User: The target is an ASCH domain-containing protein from Terriglobales. Its site spans the strand at its N-terminus, neighbouring strands, arginine-bearing loops and an aromatic patch on a helix.

Target: MGLYNFQKRFVPDILAGRKRHTIRAERAHPDVPGNTLHLYTGLRQKGAKLLMRVCCTKVENIRISLNGVITVDDIALSNDECEQLARRDGFLGRRSFMAFWKGRLPFEGHIIHWKFEGKQ

Starting minibinder: QPIELSEEDERELARLIARLRELEQRIRNSPPPSPSDDAEEPALVEAVLRLYERLGLSVDFDEYDGEHFNLYEMAATIRRAAQRARRQ

In silico complex, binder last:
Amino acid sequence: MGLYNFQKRFVPDILAGRKRHTIRAERAHPDVPGNTLHLYTGLRQKGAKLLMRVCCTKVENIRISLNGVITVDDIALSNDECEQLARRDGFLGRRSFMAFWKGRLPFEGHIIHWKFEGKQ
Amino acid sequence: QPIELSEEDERELARLIARLRELEQRIRNSPPPSPSDDAEEPALVEAVLRLYERLGLSVDFDEYDGEHFNLYEMAATIRRAAQRARRQ
Repeated sequence: MGLYNFQKRFVPDILAGRKRHTIRAERAHPDVPGNTLHLYTGLRQKGAKLLMRVCCTKVENIRISLNGVITVDDIALSNDECEQLARRDGFLGRRSFMAFWKGRLPFEGHIIHWKFEGKQ
Repeated sequence: QPIELSEEDERELARLIARLRELEQRIRNSPPPSPSDDAEEPALVEAVLRLYERLGLSVDFDEYDGEHFNLYEMAATIRRAAQRARRQ
């Protein structure tokens, strides 16, 4: 059972379907397309809240270098692609996204995508 | 760092994991999940995570879109580590 904890600031975008992926560090047992992802908030605290269960659709490799170059599946992103990635990940743009990563670089991990089922 | 897992804690972990697997199977066989399924899963997950904390295992869920975590794979890892420690 793959558990994904989110900061409260991302919850509105997740529930609305504006955020449909997450960036996570390399793990020994990664989820793969077809796996159910269990999206939570508050897992480190009493009263963990299940946001939704979603189907993984794609997993990409991501690297973020010390100088802020973002590489997805071995292809460096353009400035426009970096802006789009940052906004989809729940940030205002590349600037706020890179500020979040400050002190955590270099980073290597995965972009884990899911299908948003909408209101049912 | 050696994991000290008592036989009682091992049985409790096995019971909680089996319960979670049954829940997932039920949802898969009869979608959509019920309100009771949506209440039961987080309660079971929380019980497993409290057991991990009692064993001194830090499960780091980063505040910044950080780590993901496979609950079943960690349970298997703990069991293997406990079995290894008993042989020594």

How should I read each mutation's effect?

Reply: All structures and outcomes here are computed, and none is confirmed by experiment. Each candidate mutates the running best binder and is compared with it.

User: What about glutamate in place of Asp65 and aspartate in place of Gly66?

Reply: In this loop, Asp65 forms salt bridges with target Lys19 and Arg24, and Gly66's backbone bonds to that arginine. The pair is predicted to be neutral. Neither replacement holds a steady contact, suggesting the original ones are dispensable.

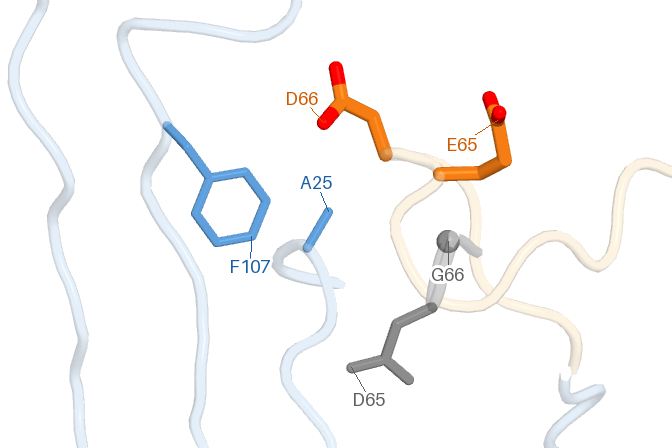
Glutamate in place of Asp65 and aspartate in place of Gly66, with old side chains gray, new ones orange, and target Ala25 and Phe107 blue. The close-ups each come from a single predicted structure, whose polar contacts are dashed; some don't hold up in repeat predictions, and the text doesn't count them.

User: Threonine in place of Pro33 and valine in place of Pro42?

Reply: Loop residue Pro33 grazes target Arg53; Pro42, in helix 2, rests against target Tyr40 and Leu50. The ranking hardly moves. Val42 still meets target Tyr40, which may suffice.

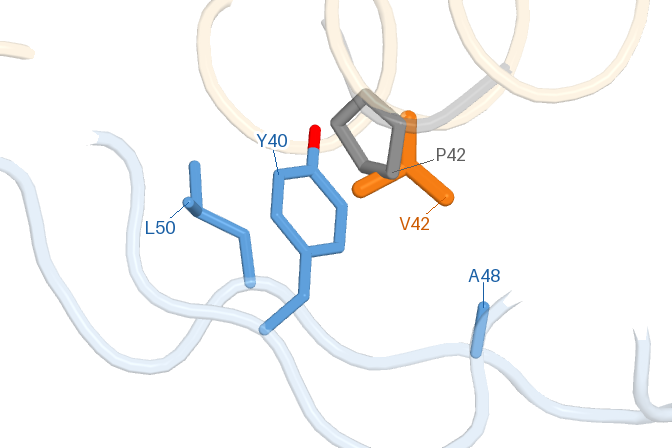
Valine in place of Pro42, with target Tyr40, Ala48 and Leu50.

User: Tyrosine in place of both Leu20 and His68?

Reply: Leu20, in helix 1, touches target Met1; strand residue His68 lies against target Tyr4, Arg24 and Arg27. The modelled interface deteriorates sharply. Both tyrosines keep those partners, but binder Glu24 loses its hydrogen bond to target His38, so added bulk may disturb neighbours.

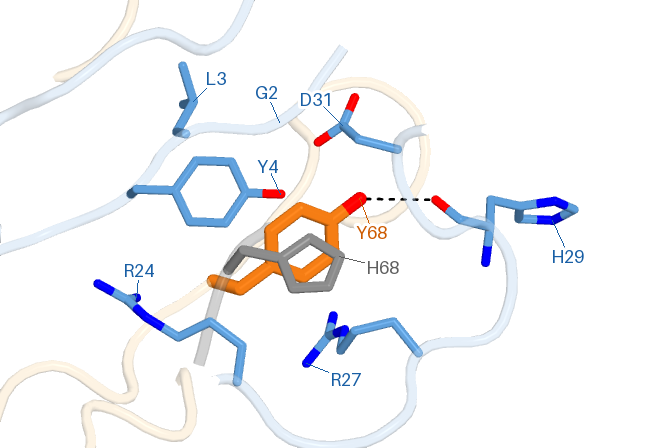
Tyrosine in place of His68, with target Tyr4, Arg24 and Arg27.

User: Glutamine in place of Glu41, arginine in place of Asp65, valine in place of Phe69 and serine in place of Asn70?

Reply: Glu41, in helix 2, bonds to target His38, Tyr40 and Arg53. Asp65 has its salt bridges, while strand residues Phe69 and Asn70 engage target Leu3 and Met1. This candidate ranks far worse. Val69 preserves the strand pairing, but Ser70 loses its hydrogen bond and positions 41 and 65 their salt bridges. Added positive charge may suit this basic site poorly.

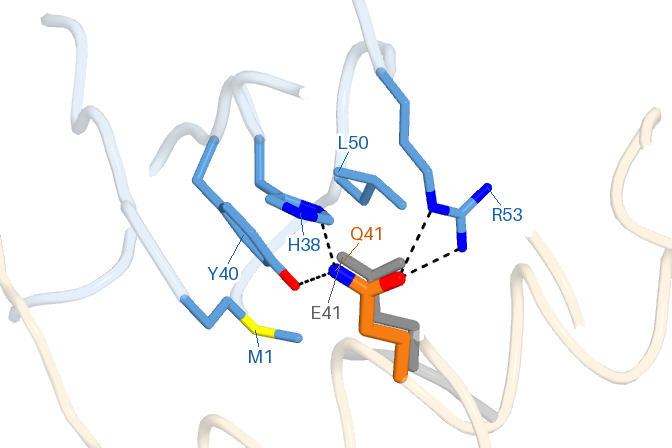
Glutamine in place of Glu41, with target His38, Tyr40 and Arg53.

User: Threonine in place of Pro42 and valine in place of Asp65?

Reply: Pro42 touches target Tyr40 and Leu50; Asp65, despite its salt bridges, sits near the target's like-charged Asp89. The modelled interface improves, making this the running best. Thr42 meets target Tyr40 and Ala48, and Val65 meets target Arg104. Relieved repulsion could contribute, though neither mutation is tested alone.

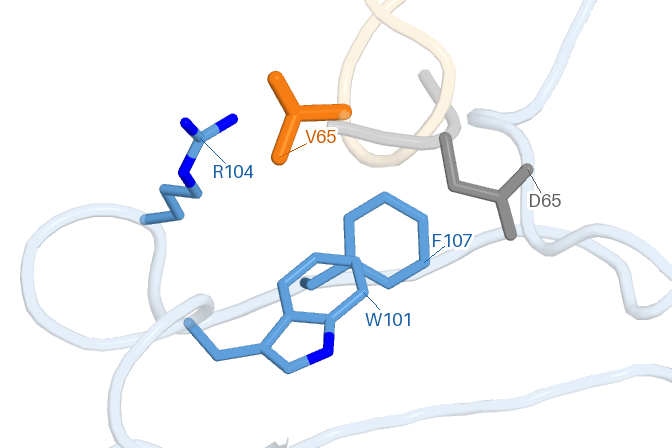
Valine in place of Asp65, with target Trp101, Arg104 and Phe107.

User: Glutamine in place of Glu24, leucine in place of both Phe61 and Asp62, and arginine in place of Glu73?

Reply: Glu24 bonds to target His38, and Glu73, in helix 3, touches target His29. In the loop, Phe61 contacts target Leu3, Asn5, Leu43 and Arg44, while Asp62 makes only glancing contact. The set is predicted to be strongly deleterious. No reliable pose emerges to explain why.

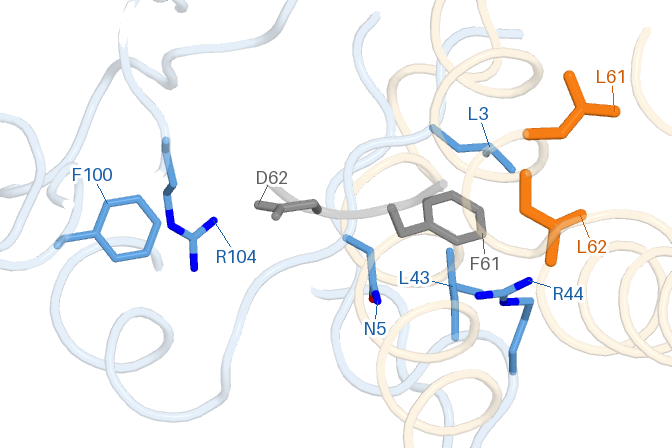
Leucine in place of Phe61 and Asp62, with target Leu43, Arg44 and Phe100.

User: Alanine in place of Leu49, aspartate in place of Glu53, leucine in place of Asn70 and lysine in place of Glu73?

Reply: From helix 2, Leu49 touches target Leu43 and Glu53 pairs with target Arg44; Asn70 and Glu73 meet target Met1 and His29. The candidate ranks far worse and cannot be placed confidently. The shortened helix side chains may no longer reach their partners.

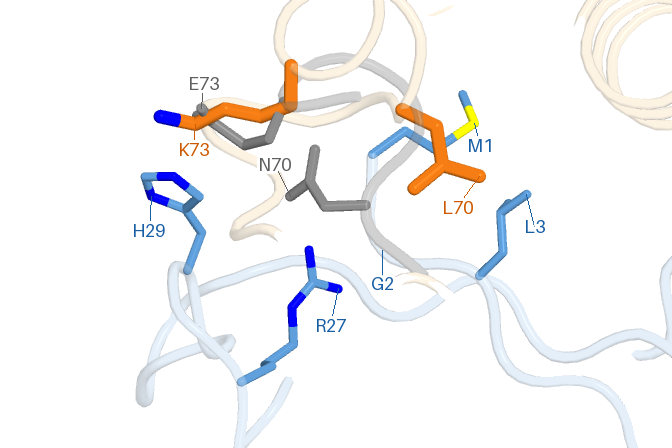
Leucine in place of Asn70 and lysine in place of Glu73, with target Met1 and His29.

User: Phenylalanine in place of Thr42 and methionine in place of Gly66?

Reply: Thr42 sits against target Tyr40 and Ala48, and Gly66 pairs backbones with target Ala25. The modelled interface deteriorates severely, leaving the pose uncertain. Crowding is plausible, since the residues tolerated at both positions are smaller.

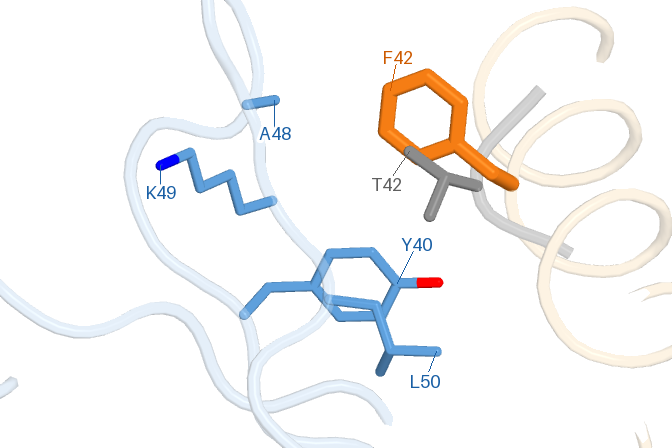
Phenylalanine in place of Thr42, with target Tyr40, Ala48 and Leu50.

User: Threonine in place of Val59, alanine in place of Phe61, glutamate in place of Asp62 and arginine in place of Leu71?

Reply: Val59 and Phe61 engage target Arg44, Asp62 touches little, and Leu71, in helix 3, pairs backbones with target Met1 and contacts target Leu3. This is predicted to be deleterious. The pose shifts: Glu62 gains a salt bridge to target Arg44, but Ala61 and Arg71 largely disengage, suggesting lost hydrophobic packing matters.

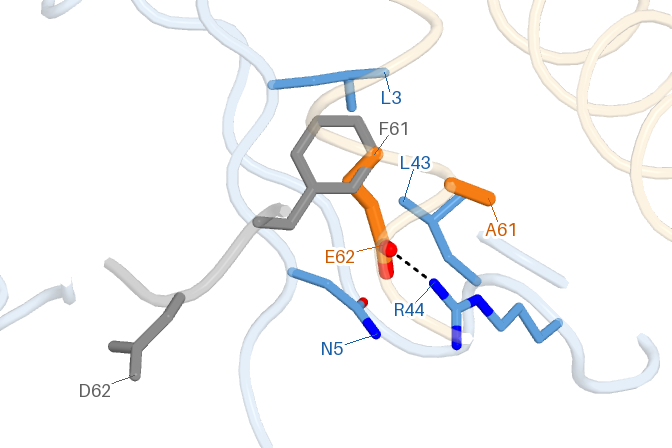
Alanine in place of Phe61 and glutamate in place of Asp62, with target Leu43 and Arg44.

User: Tyrosine in place of Phe61 and glycine in place of Glu67?

Reply: Phe61 lies against target Leu3, Asn5, Leu43 and Arg44; loop residue Glu67 touches target Arg27. This ranks better and becomes the running best. Both new residues bond through their backbones to target Asn5, and Gly67 also to target Arg24. Glycine's flexibility may let the loop settle closer.

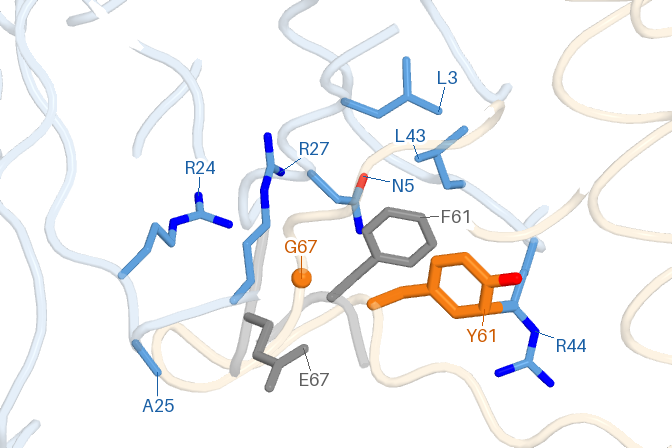
Tyrosine in place of Phe61 and glycine in place of Glu67, with target Asn5, Arg24 and Arg44.

User: Leucine in place of both Pro32 and Asp62, and glutamate in place of both Pro33 and Tyr64?

Reply: Among these loop residues, Pro32 and Asp62 touch little, Pro33 meets target Arg53, and Tyr64 nestles among target Phe10, Phe91, Phe100 and Trp101. The modelled interface deteriorates. None of the replacements makes firm contact, and a carboxylate at 64 probably suits the aromatic patch poorly.

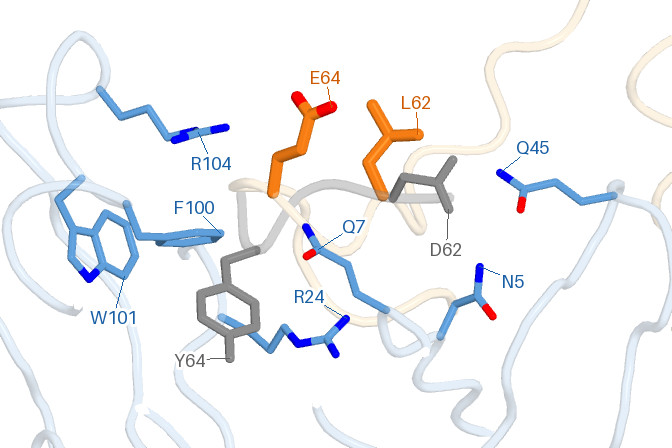
Glutamate in place of Tyr64 and leucine in place of Asp62, with target Arg24, Phe100 and Trp101.

User: Alanine in place of Leu20, arginine in place of Glu41, glutamine in place of Tyr61 and tyrosine in place of Asn70?

Reply: Leu20 and Asn70 contact target Met1, Glu41 pairs with target Arg53, and Tyr61 covers target Leu43 and Arg44. The result ranks far worse, without a dependable pose. Charge reversal beside target Arg53 is one possible cause among several.

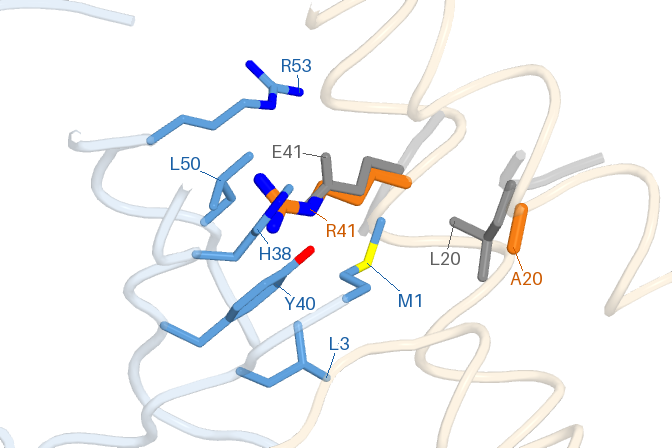
Arginine in place of Glu41 and alanine in place of Leu20, with target Met1, His38 and Arg53.

User: Leucine in place of both Val59 and Tyr61, aspartate in place of Glu63 and proline in place of Tyr64?

Reply: Val59 now lacks a steady partner, Tyr61 contacts target Asn5, Leu43 and Arg44, Glu63 brushes target Arg24, and Tyr64 occupies the aromatic patch. The set is predicted to be beneficial and is carried forward. Leu61 keeps tyrosine's contacts, Asp63 forms a salt bridge with target Arg104, and Pro64 touches target Gln7 and Phe100. Binder Val65 now pairs backbones with target Ala25, so proline may help shape the loop.

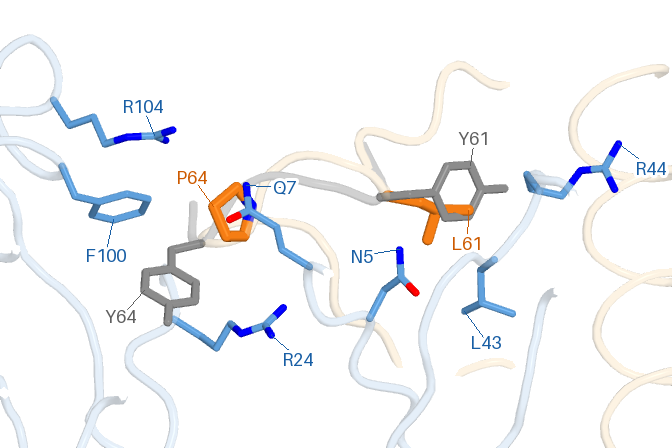
Proline in place of Tyr64 and leucine in place of Tyr61, with target Gln7, Leu43 and Phe100.

User: Leucine in place of Ile27 and valine in place of Phe69?

Reply: Ile27, in helix 1, skims target Arg53; Phe69 pairs backbones with target Leu3 and leans on it. The modelled interface is essentially unchanged. Val69 retains both interactions, so the ring appears unnecessary.

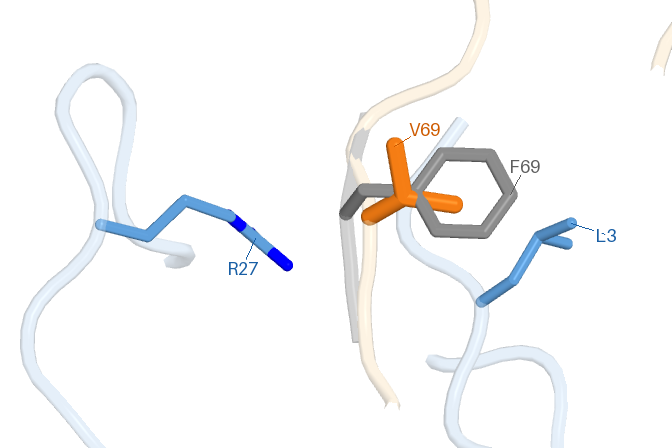
Valine in place of Phe69, with target Leu3 and Arg27.

User: Valine in place of both Ile3 and Phe69?

Reply: Binder Ile3, in a loop, has no steady partner, and the running best still has Phe69 against target Leu3. This ranks about the same. Valine, which favors strands, again preserves the pairing.

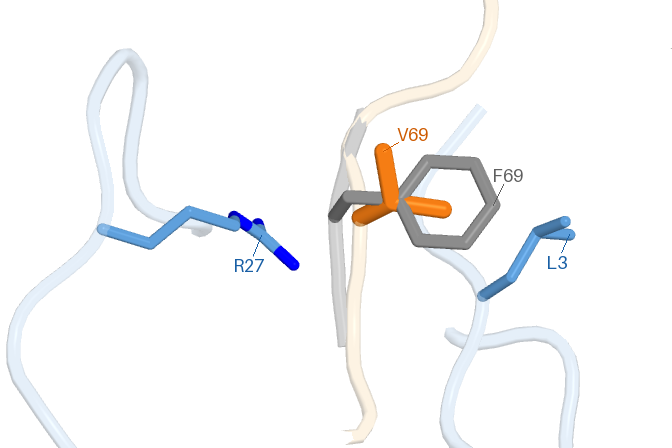
Valine in place of Phe69, beside target Leu3 and Arg27.

User: Methionine in place of Glu41 and phenylalanine in place of Pro64?

Reply: Glu41 bonds to target His38, Tyr40 and Arg53, and Pro64's backbone to target Arg24. The pair is predicted to be deleterious. Met41 touches only target Met1. Phe64 reaches target Phe100 and Trp101, but binder Val65 loses packing. Either the missing polar bonds or a disturbed loop could be responsible.

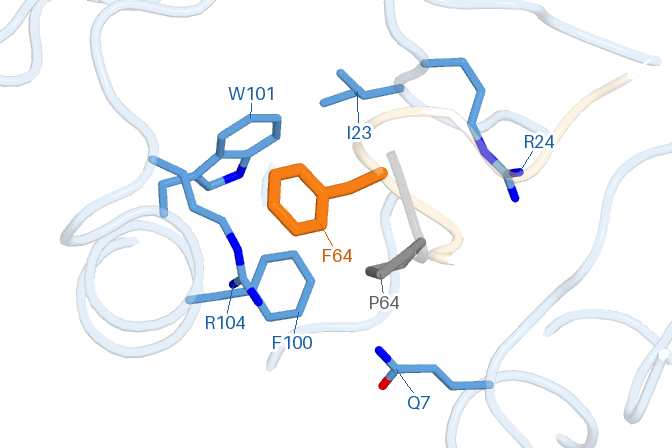
Phenylalanine in place of Pro64, with target Arg24, Phe100 and Trp101.

User: Proline in place of Thr42, arginine in place of Glu53, tyrosine in place of Pro64 and glutamate in place of Val65?

Reply: Thr42 bonds to target Leu50's backbone, Glu53 pairs with target Arg44, Pro64 touches target Phe100, and Val65 nestles against target Phe100, Trp101 and Phe107. The modelled interface deteriorates greatly. Tyr64 finds target Trp101, but position 42's hydrogen bond and position 53's salt bridge vanish, and Glu65 leaves the patch. Since earlier designs tolerate Pro42 and Tyr64, the charge changes seem likelier causes.

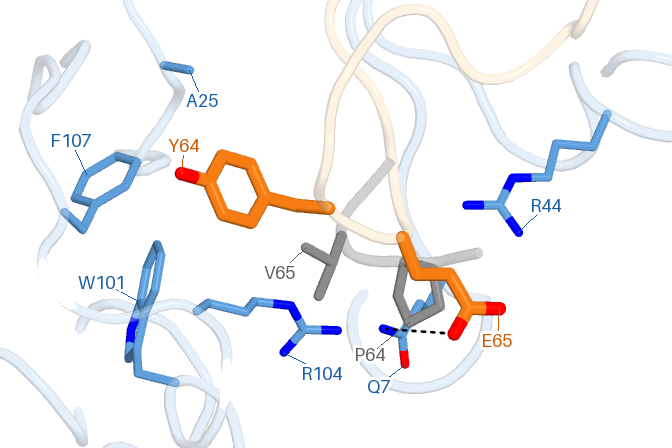
Glutamate in place of Val65 and tyrosine in place of Pro64, with target Gln7, Trp101 and Arg104.

User: Leucine in place of Ile27 and alanine in place of Arg50?

Reply: Ile27 grazes target Arg53; Arg50, in helix 2, lies against the target's like-charged Arg44. The change is predicted to be neutral. Ala50 scarcely reaches that arginine, so lost packing and relieved repulsion may cancel.

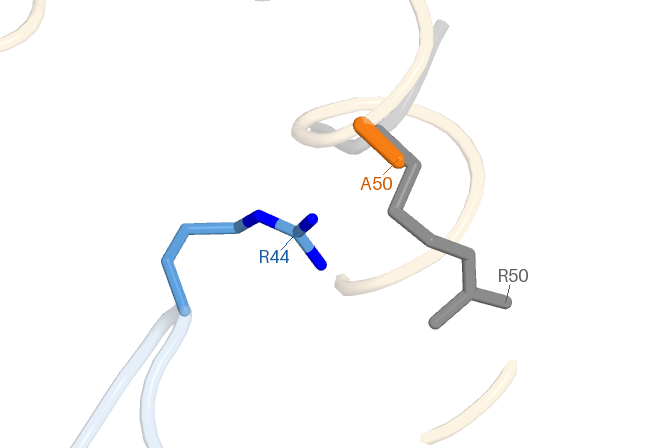
Alanine in place of Arg50, with target Arg44.

User: Arginine in place of His68 and isoleucine in place of Leu71?

Reply: His68 contacts target Tyr4, Arg24, Ala25 and Arg27; Leu71 meets target Met1 and Leu3. This candidate ranks worse. Those contacts persist and Arg68 adds target Ile112, but its charge lies near target Arg27, making repulsion a plausible cause.

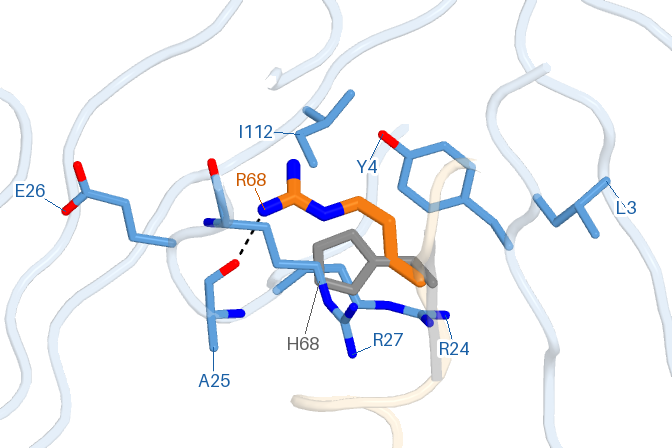
Arginine in place of His68, with target Tyr4, Arg27 and Ile112.

User: Which design is best overall?

Reply: It is the one carrying Thr42, Leu59, Leu61, Asp63, Pro64, Val65 and Gly67. It ranks far better than the start, with a confidently predicted interface.

Final sequence: QPIELSEEDERELARLIARLRELEQRIRNSPPPSPSDDAEETALVEAVLRLYERLGLSLDLDDPVGGHFNLYEMAATIRRAAQRARRQ

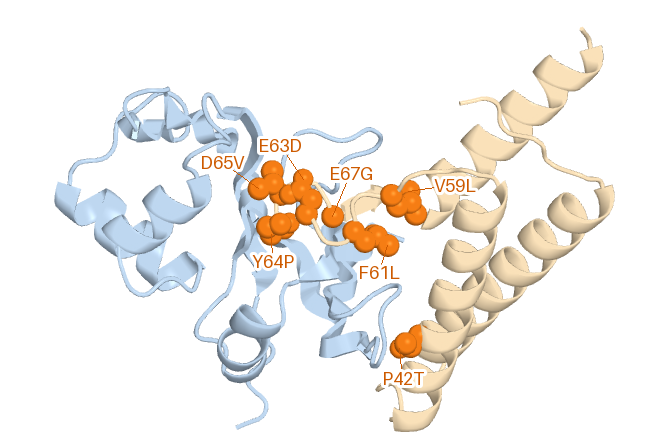
The final complex, with the target pale blue, the binder pale orange and mutated side chains as orange spheres.

User: What does this target want from a binder?

Reply: The predictions favor backbone pairing from binder Gly67, Phe69 and Leu71 to target Asn5, Leu3 and Met1. Position 69 accepts valine, and 71 appears to need a hydrophobic side chain. They also favor acidic residues facing arginines: binder Glu41, Glu53 and Asp63 opposite target Arg53, Arg44 and Arg104, respectively.

For packing, the preferred pattern is a small residue at 42, leucine or an aromatic at 61, histidine at 68, and compact, nonpolar Pro64 and Val65 against the aromatic patch. The predictions argue against bulk at 42 or 66, charge at 64 or 65 where they meet that patch, and arginine at 41, 53, 68 or 71. Because the mutations come in groups, these individual preferences remain inferences.